Target: phosphopantetheine-binding protein from Mycobacteriaceae (possibly one domain of it), with sequence NGKLDKRALPAPEYEDAGGDYRAPASAVEEILAGIYAQVLGVERVGVDDSFFDLGGDSLSAMRLIAAVNAGLDAGLSVRALFEAPTVAQLAPRVGAGGGGLEPLRPVD
The starting binder, a 70-residue minibinder, has sequence PPFLSPAERRRERRFRAFVRSAFRVVDQLGREKGRSPEVVRLAKRILRNAERRGPDAFLDAYEAVYHALN

Modelled complex:
Amino acid sequence: NGKLDKRALPAPEYEDAGGDYRAPASAVEEILAGIYAQVLGVERVGVDDSFFDLGGDSLSAMRLIAAVNAGLDAGLSVRALFEAPTVAQLAPRVGAGGGGLEPLRPVD
Amino acid sequence: PPFLSPAERRRERRFRAFVRSAFRVVDQLGREKGRSPEVVRLAKRILRNAERRGPDAFLDAYEAVYHALN
Repeated sequence: NGKLDKRALPAPEYEDAGGDYRAPASAVEEILAGIYAQVLGVERVGVDDSFFDLGGDSLSAMRLIAAVNAGLDAGLSVRALFEAPTVAQLAPRVGAGGGGLEPLRPVD
Repeated sequence: PPFLSPAERRRERRFRAFVRSAFRVVDQLGREKGRSPEVVRLAKRILRNAERRGPDAFLDAYEAVYHALN
């Protein structure tokens, strides 16, 4: 890896796990937050909380993916979770799968 | 790359931790599911080879290996 030393910055790292709770704003986000909470063994998950910052690892990642795919017919991969580790980030990838033929367009 | 943003370095750290955990999961699944030592060694070789190809390759390989052992 490059020889560039970026570790000279004294970045304060004291609240990586997301300080403020932000509640789910959609049905998909509510379901995902519930699955995150159940898999991680925590009481609630805000939509900006990273799965990995809350203690997620390679085993719980598989449990999460299995639960989401089974519950929402989503087809997510472990790669998708790694790219989109928060509920807010993952939710569009679940909804974009077009899991049912939607009879109506989204509001706009 | 000569330098990484703070977010990129955090993602890299998470990936390395994920990799270590993945190898432990393979050992655990092999034991719990009664897989032969030869099967576990092959699974780990698959993961090591994928790691050399990059993070996306590793994540795909881990998912496949997990389902094969589980």
Every structure and every outcome below is computed by a prediction model, so read them as reasonable estimates and not as laboratory results.

Trial 1: F15L/H67F

Problem: Two binder swaps arrive together, F15L on helix 1 and H67F on helix 3. Does trading one aromatic for leucine and gaining another elsewhere help?

Solution: The pair ranks lower than the starting design, which remains the parent. The contacts don't explain why. F15 only grazes the target's F82, while L15 sits firmly against it; H67 only grazes the target's M62, while F67 presses on it. Both local contacts look fuller, yet the prediction falls, and nothing here separates the two swaps.

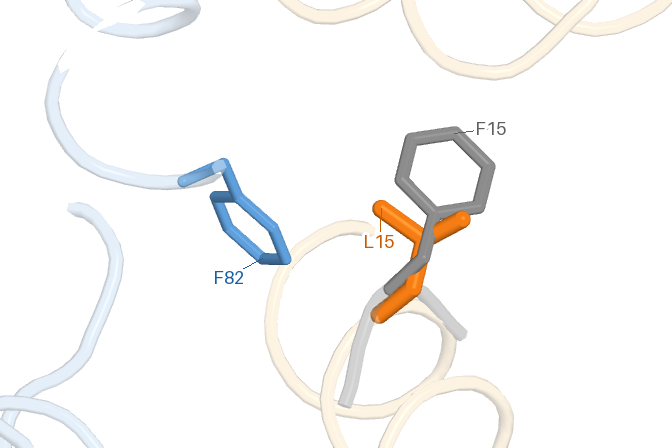
Close-up of F15L near target residue F82, with the old side chain in gray, the new one in orange and the target's residues in blue. Only one of the repeated predictions is pictured each time, with dashes for its possible hydrogen bonds; the description keeps to bonds found in a majority of the models.

Trial 2: R14I

Problem: R14 lies on helix 1 of the binder. What happens when this long, charged side chain becomes a greasy isoleucine?

Solution: R14I ranks higher and becomes the new parent. R14 rests against the target's F52 and forms a salt bridge with its D53. I14 gives up the salt bridge, keeps F52 and adds contact with F82. A likely reason is that a nonpolar side chain suits two phenylalanines better than a charged one does.

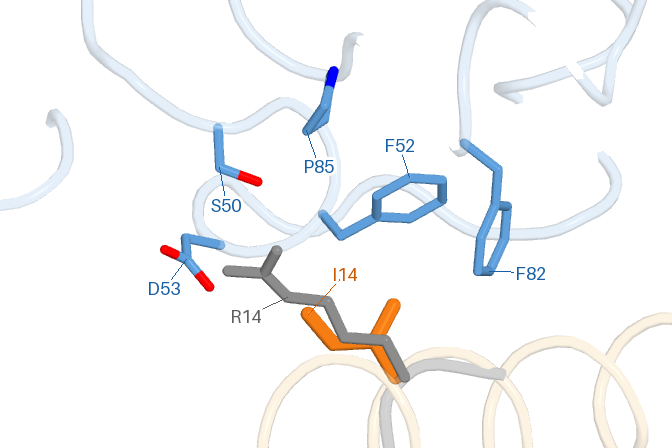
Close-up of R14I with target residues S50, F52, D53, F82 and P85.

Trial 3: L59F

Problem: On binder helix 3, L59 becomes phenylalanine. Is a flat aromatic ring a better fit here than a branched aliphatic chain?

Solution: The two come out level in the prediction, so the parent keeps L59. Both side chains touch the same target residues, V78, R79 and F82. Elsewhere the binder's F18 loses its contact with A61, and the binder's D56 is no longer close to the like-charged E83. Since both residues are nonpolar and reach the same neighbors, a similar ranking is unsurprising.

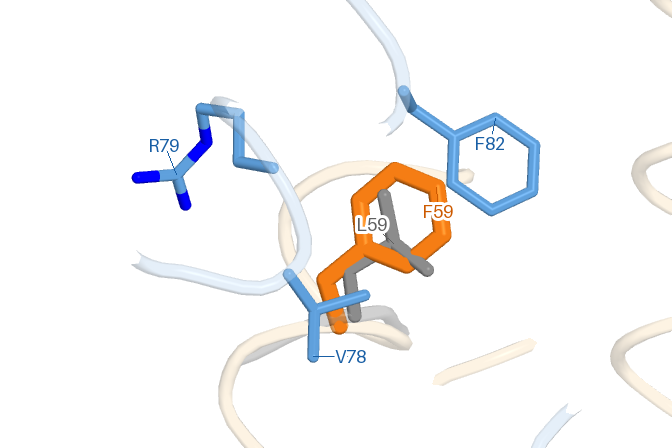
Close-up of L59F with target residues V78, R79 and F82.

Trial 4: L59F/H67R

Problem: The same L59F swap returns, now joined by H67R further along helix 3. Does the company change the result?

Solution: The pair comes out ahead in the prediction, and both swaps carry forward into the parent. F59 again covers V78, R79 and F82. H67 touches the target's M62, whereas R67 holds no lasting contact with the target. As L59F alone changes little, the gain seems to depend on H67R, either by itself or in combination. The contacts don't show how, and H67R is not tested alone.

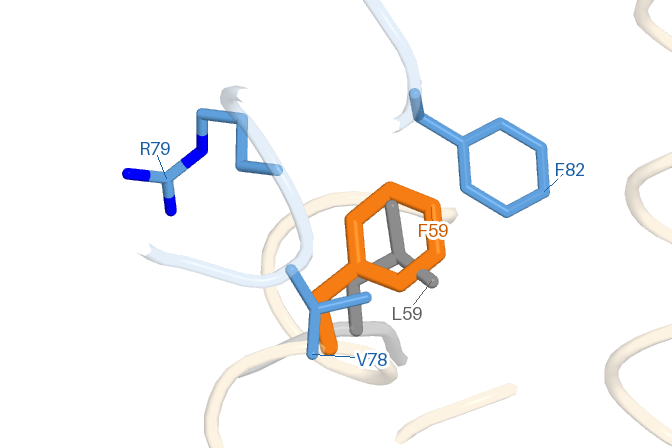
Close-up of L59F, from the L59F/H67R pair, with target residues V78, R79 and F82.

Trial 5: I14A/S21A

Problem: Two helix 1 residues are cut back to alanine, I14 and S21. How much do their side chains matter?

Solution: The double swap ranks far lower, and the parent stands. I14 covers the target's F52 and F82; A14 reaches only F82. The side chain of S21 hydrogen-bonds to the backbone of the target's S58, while A21 merely rests on D57. The binder's R10 also loses its salt bridge with D53. Alanine is smaller than isoleucine and lacks serine's polar group, which probably contributes, though the two effects can't be told apart.

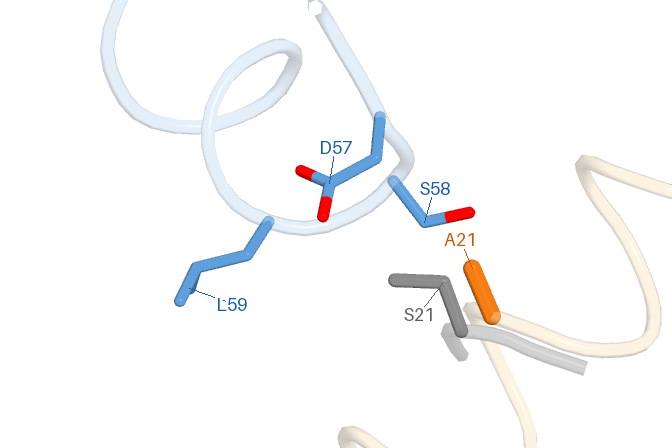
Close-up of S21A with target residues D57, S58 and L59.

Trial 6: R10Q/F59Y

Problem: R10Q removes a charge from helix 1, and F59Y adds a hydroxyl to the ring on helix 3. Can the binder absorb both?

Solution: Together they are predicted to be strongly damaging, so neither is kept. R10 has a salt bridge with the target's D53, which Q10 replaces with a hydrogen bond. Y59 still touches V78, R79 and F82, as F59 does. The binder's F15 loses F82 and its E63 loses M62, while S21 gains a hydrogen bond to S58. Loss of charge at 10 and added polarity at 59 are both plausible causes, and the trial doesn't choose between them.

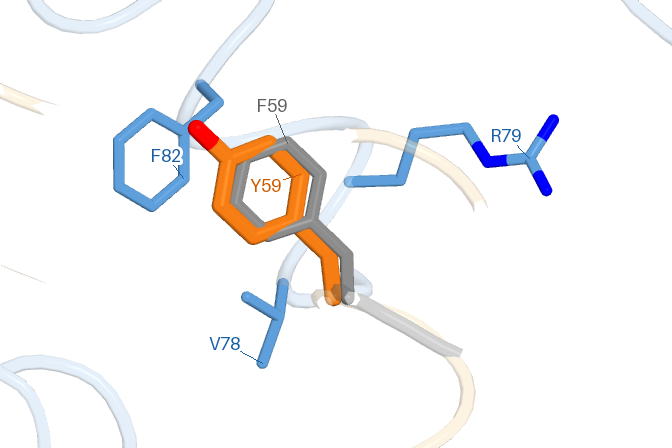
Close-up of F59Y with target residues V78, R79 and F82, the old binder laid onto the new pose.

Trial 7: P1S/Q28L

Problem: One swap sits in the loop at the very start of the binder, P1S; the other is Q28L on helix 1. Can changes like these matter?

Solution: The pair ranks higher, and both swaps join the parent. The contacts give no reason. Neither P1 nor S1 holds a lasting contact with the target, and Q28 and L28 alike make only a light touch on its L59. Any benefit may lie outside the interface, and it can't be assigned to one swap.

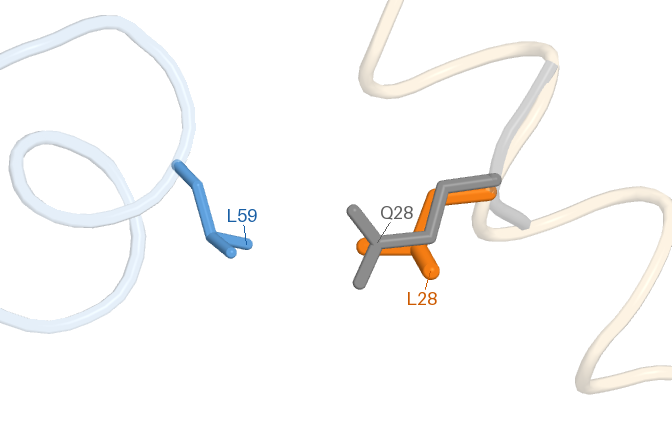
Close-up of Q28L with target residue L59.

Trial 8: R13A/S21H

Problem: R13A and S21H both fall on helix 1. What does a much larger side chain do at position 21, alongside a trimmed one at 13?

Solution: The pair comes out behind in the prediction, and the parent is unchanged. Position 13 has no lasting target contact before or after. S21 uses its side chain to hydrogen-bond to the backbone of S58; H21 rests on D57 and reaches S58 through its own backbone instead. Nearby, F18 loses its backbone hydrogen bond to S58 and V25 loses contact with that residue. Histidine's greater bulk may be disturbing this stretch, though R13A is also in play.

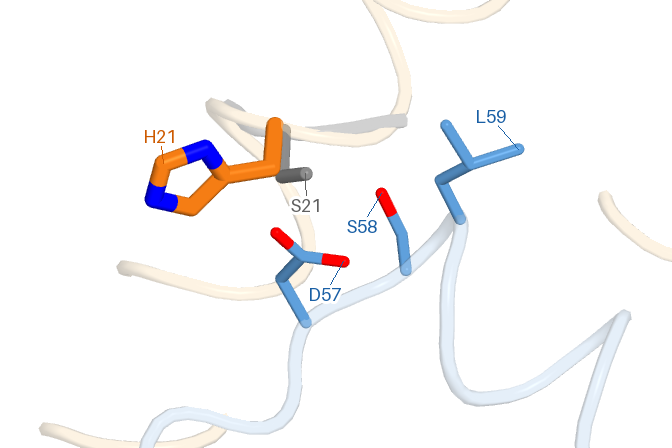
Close-up of S21H with target residues D57, S58 and L59.

Trial 9: F18Y/A22P

Problem: F18Y adds a hydroxyl to an aromatic ring, and A22P places a proline within helix 1. Does the interface accommodate them?

Solution: This double swap ranks far lower, and the model no longer settles on a reliable binding arrangement. The parent stays. F18 touches the target's F52, D57, S58, V78 and F82, and its backbone hydrogen-bonds to S58, as does the backbone of A22. Proline generally fits poorly inside a helix, so it is a reasonable suspect, but the added polarity at 18 can't be cleared.

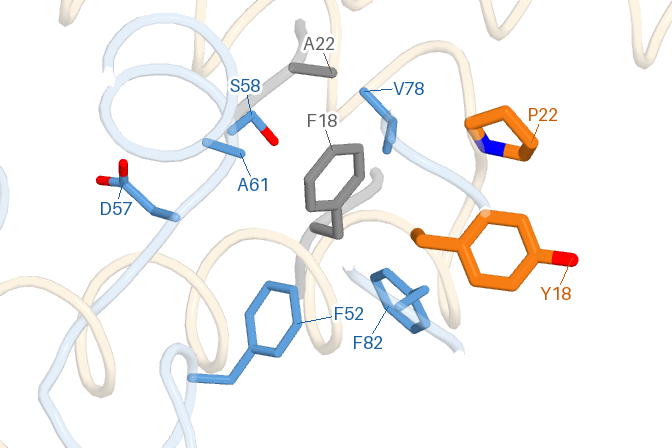
Close-up of F18Y/A22P with target residues F52, D57, S58, A61, V78 and F82, the variant laid onto the earlier design's pose.

Trial 10: F59W

Problem: F59 on helix 3 becomes tryptophan, a bigger aromatic. Is more surface better?

Solution: W59 ranks lower than F59, and the parent keeps its phenylalanine. The larger ring touches the same three target residues, V78, R79 and F82, and the binder's F18 even picks up A61. With the contact partners kept, the likeliest objection is size: tryptophan may be too bulky for this spot.

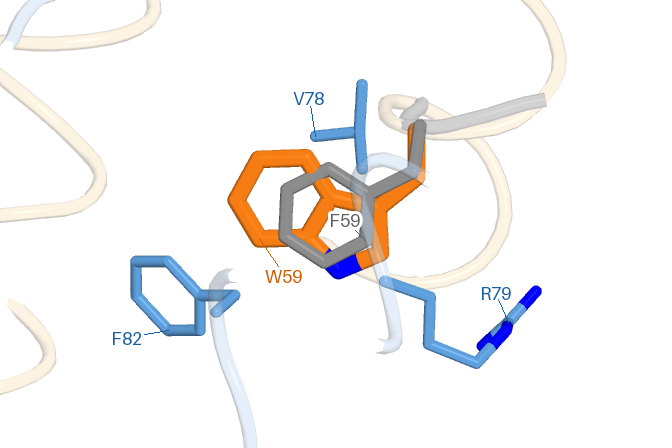
Close-up of F59W with target residues V78, R79 and F82.

Trial 11: F18L/F59S

Problem: Two phenylalanines change at once, F18 to leucine on helix 1 and F59 to serine on helix 3. Can the binder spare both rings?

Solution: The prediction drops sharply, with no dependable placement of the binder, and the parent remains. F18 covers F52, D57, S58, V78 and F82 on the target, while F59 covers V78, R79 and F82. Leucine has no ring, and serine is small and polar, so much nonpolar surface is probably lost. The share due to each swap is unknown.

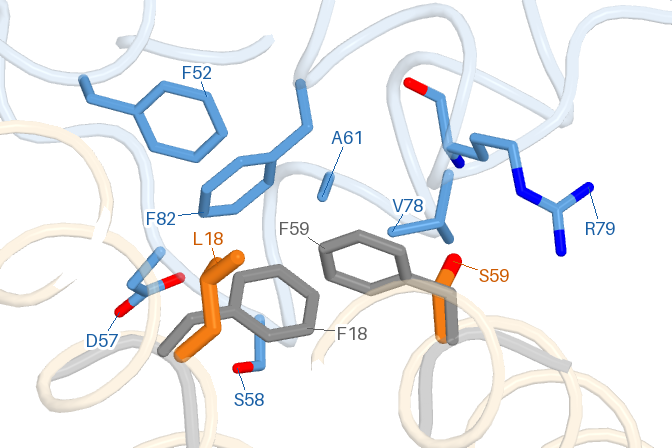
Close-up of F18L/F59S with target residues F52, D57, S58, A61, V78, R79 and F82, the variant laid onto the earlier design's pose.

Trial 12: I14R/F59H

Problem: I14R restores the starting residue on helix 1, and F59H puts a more polar ring on helix 3. How does the parent take them?

Solution: The combination is predicted to be severely damaging, and the model finds no trustworthy binding arrangement. Neither swap is kept. I14 rests on the target's F52 and F82; F59 rests on V78, R79 and F82. Both swaps bring polarity to greasy contacts, a plausible cause. The starting design does carry R14, which hints that F59H weighs heavily, but no trial isolates it.

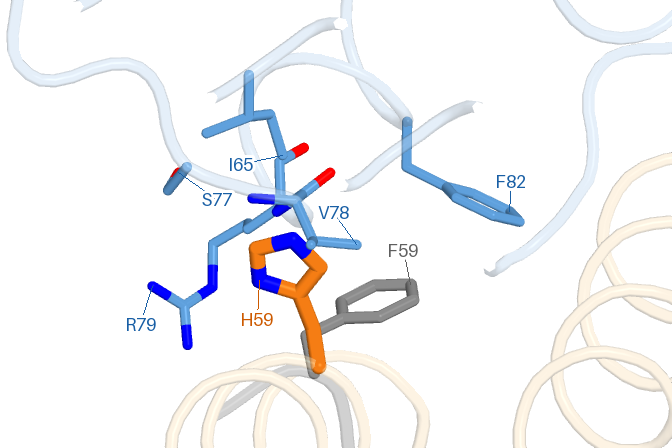
Close-up of F59H with target residues I65, S77, V78, R79 and F82, the variant laid onto the earlier design's pose.

Trial 13: Y62I

Problem: Y62 on helix 3 becomes isoleucine, which is nonpolar and has no ring. Is bulk alone enough here?

Solution: This single swap ranks far lower and leaves the model without a convincing pose, so Y62 stays in the parent. Y62 lies against the target's S58 and M62, and its side chain hydrogen-bonds to the backbone of S58. Isoleucine can't make that side-chain hydrogen bond, which, together with the missing ring, probably accounts for the fall.

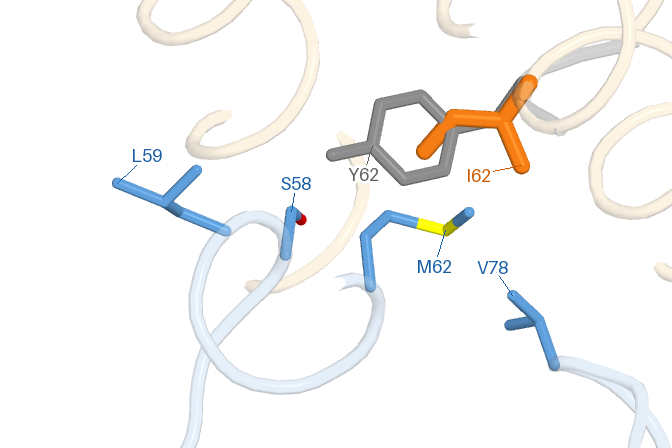
Close-up of Y62I with target residues S58, L59, M62 and V78, the variant laid onto the earlier design's pose.

Trial 14: R13H

Problem: R13 on helix 1 becomes histidine. Does the identity of this residue count?

Solution: R13H is predicted to be tolerated, ranking about level with the parent, which is retained. Neither R13 nor H13 holds a lasting target contact, which fits the small effect. The one change listed is elsewhere: the binder's D56 comes close to the target's like-charged E83.

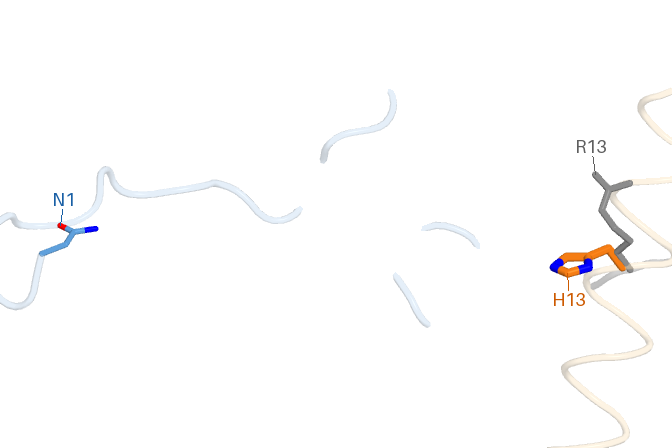
Close-up of R13H with target residue N1.

Trial 15: F18Q/E63R

Problem: F18Q swaps a ring for a polar chain on helix 1, and E63R reverses a charge on helix 3. Where does that leave the binder?

Solution: It ranks far lower, and the binder is placed differently on the target; the parent stands. F18 loses its whole set of neighbors, and Q18 only brushes the target's Q38. E63 touches M62, S77 and V78 and hydrogen-bonds to the backbone of V78, whereas R63 lies against E102 with the like-charged R105 nearby. Lost nonpolar surface and reversed charge may both contribute, in unknown proportion.

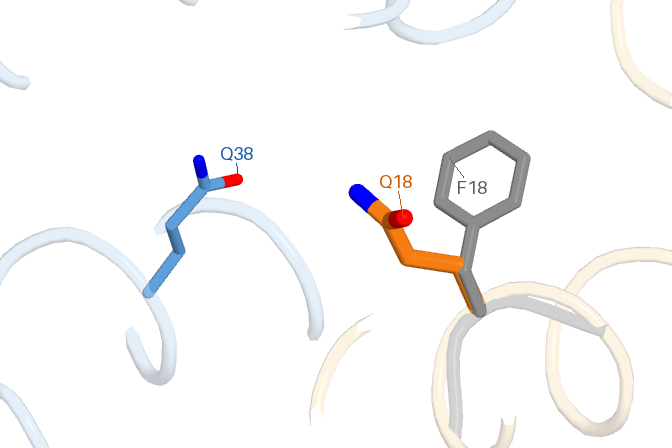
Close-up of F18Q with target residue Q38, the old binder laid onto the new pose.

Trial 16: D60E

Problem: D60 on helix 3 becomes glutamate, with the same charge on a longer chain. Does the extra length matter?

Solution: Hardly, according to the prediction: D60E ranks about the same, and the parent keeps D60. Yet D60 forms a salt bridge with the target's R79, and E60 makes no lasting contact. That salt bridge therefore seems to add little to the predicted binding.

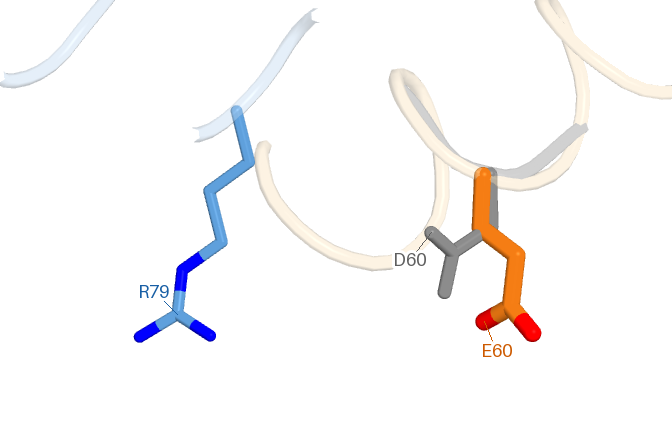
Close-up of D60E with target residue R79.

Trial 17: D56N/D60E

Problem: D60E is tried again, now with D56N, which removes a negative charge on helix 3. Do the two together tip the balance?

Solution: They don't; the pair is level with the parent in the prediction, and the parent is kept. D56 has a salt bridge, a backbone hydrogen bond and packing contact with the target's R79. N56 keeps the packing and a hydrogen bond to R79, while E60 again loses its salt bridge. Asparagine's polarity may be enough at 56.

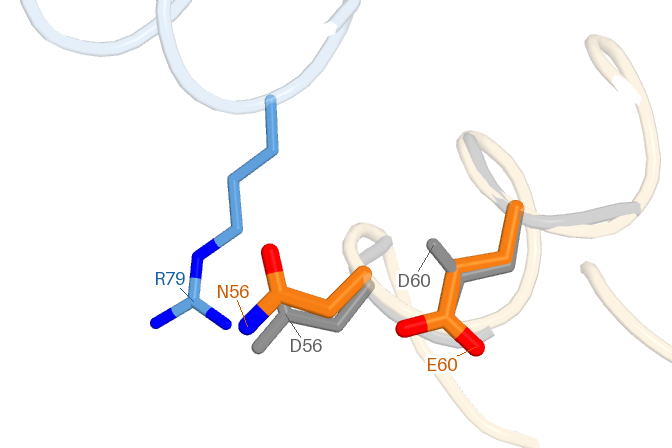
Close-up of D56N/D60E with target residue R79.

Trial 18: Y62V

Problem: Y62 becomes valine, a smaller nonpolar residue. Does this position accept it?

Solution: Y62V is predicted to be highly damaging, again with no reliable pose, and the parent holds on to its tyrosine. The contacts at stake are those with S58 and M62, plus the side-chain hydrogen bond to the backbone of S58. Valine, like isoleucine, has neither a ring nor a polar group, so the same inference serves for both.

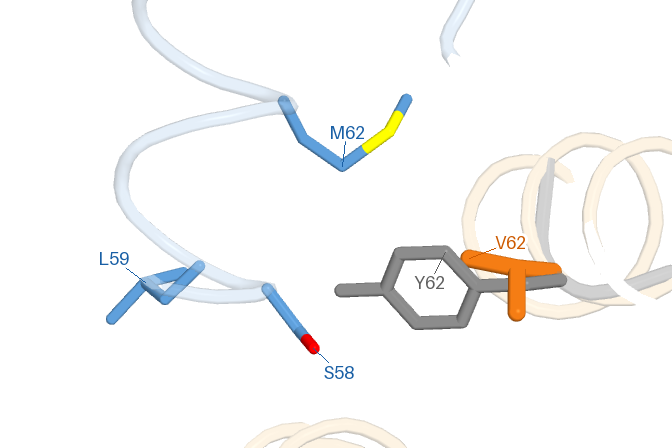
Close-up of Y62V with target residues S58, L59 and M62, the variant laid onto the earlier design's pose.

Trial 19: R11Y/F18T

Problem: R11Y and F18T both alter helix 1, one replacing a charge with a ring, the other a ring with a small polar chain. What survives?

Solution: Very little: the pair ranks far lower, no firm binding arrangement emerges, and the parent is unchanged. The side chain of R11 hydrogen-bonds to the backbone of the target's F82, and F18 touches F52, D57, S58, V78 and F82. Threonine offers much less nonpolar surface than phenylalanine, a probable factor, but R11Y may add to the damage.

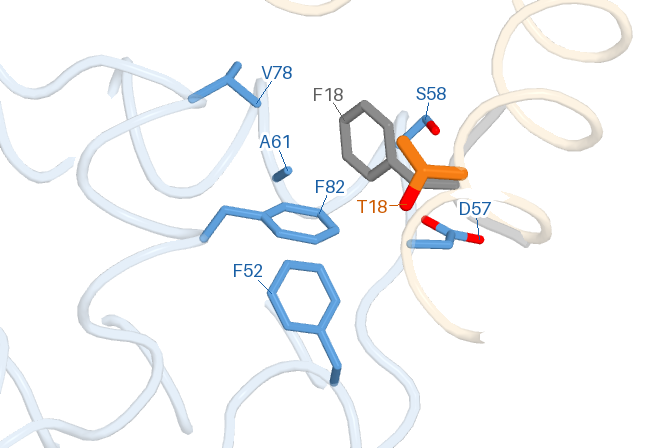
Close-up of F18T with target residues F52, D57, S58, A61, V78 and F82, the variant laid onto the earlier design's pose.

What this target wants from a binder

The overall best is the parent from trial 7, which carries P1S, R14I, Q28L, L59F and H67R and ranks far higher than the starting design in the prediction. Its sequence is SPFLSPAERRRERIFRAFVRSAFRVVDLLGREKGRSPEVVRLAKRILRNAERRGPDAFFDAYEAVYRALN

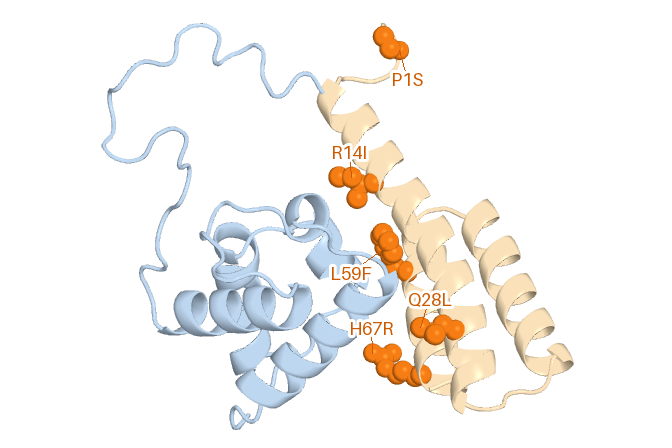
The whole final complex, with the target in pale blue, the binder in pale orange and the side chains that differ from the start as orange spheres.

The predictions favor a greasy center that meets the target's F52, V78 and F82. At binder position 14, isoleucine beats arginine. Position 59 accepts leucine or phenylalanine about equally when tested alone, while tryptophan ranks lower; tyrosine, serine and histidine also fare badly there, but always with a partner swap. At 18, keep phenylalanine: tyrosine, leucine, glutamine and threonine all accompany large drops, though never alone.

Position 62 gives the clearest lesson. Tyrosine both touches S58 and M62 and hydrogen-bonds to the backbone of S58, and two single swaps to aliphatic residues fail badly in the prediction. Serine at 21 also looks worth keeping, with less certainty, since alanine and histidine were tried only in pairs.

Around the edge, the predictions are more forgiving. D60E is tolerated, even together with D56N, so the salt bridges to R79 appear dispensable as long as position 56 stays polar. R13H is tolerated too. R10, R11 and E63 make polar contacts that are sensible to preserve, but their separate value is untested. Avoid polar swaps in the greasy center, oversized rings at 59 and proline within helix 1, the last a caution from one paired trial. Finally, contacts aren't the whole story: H67R and the P1S/Q28L pair belong to gains that the interface doesn't explain.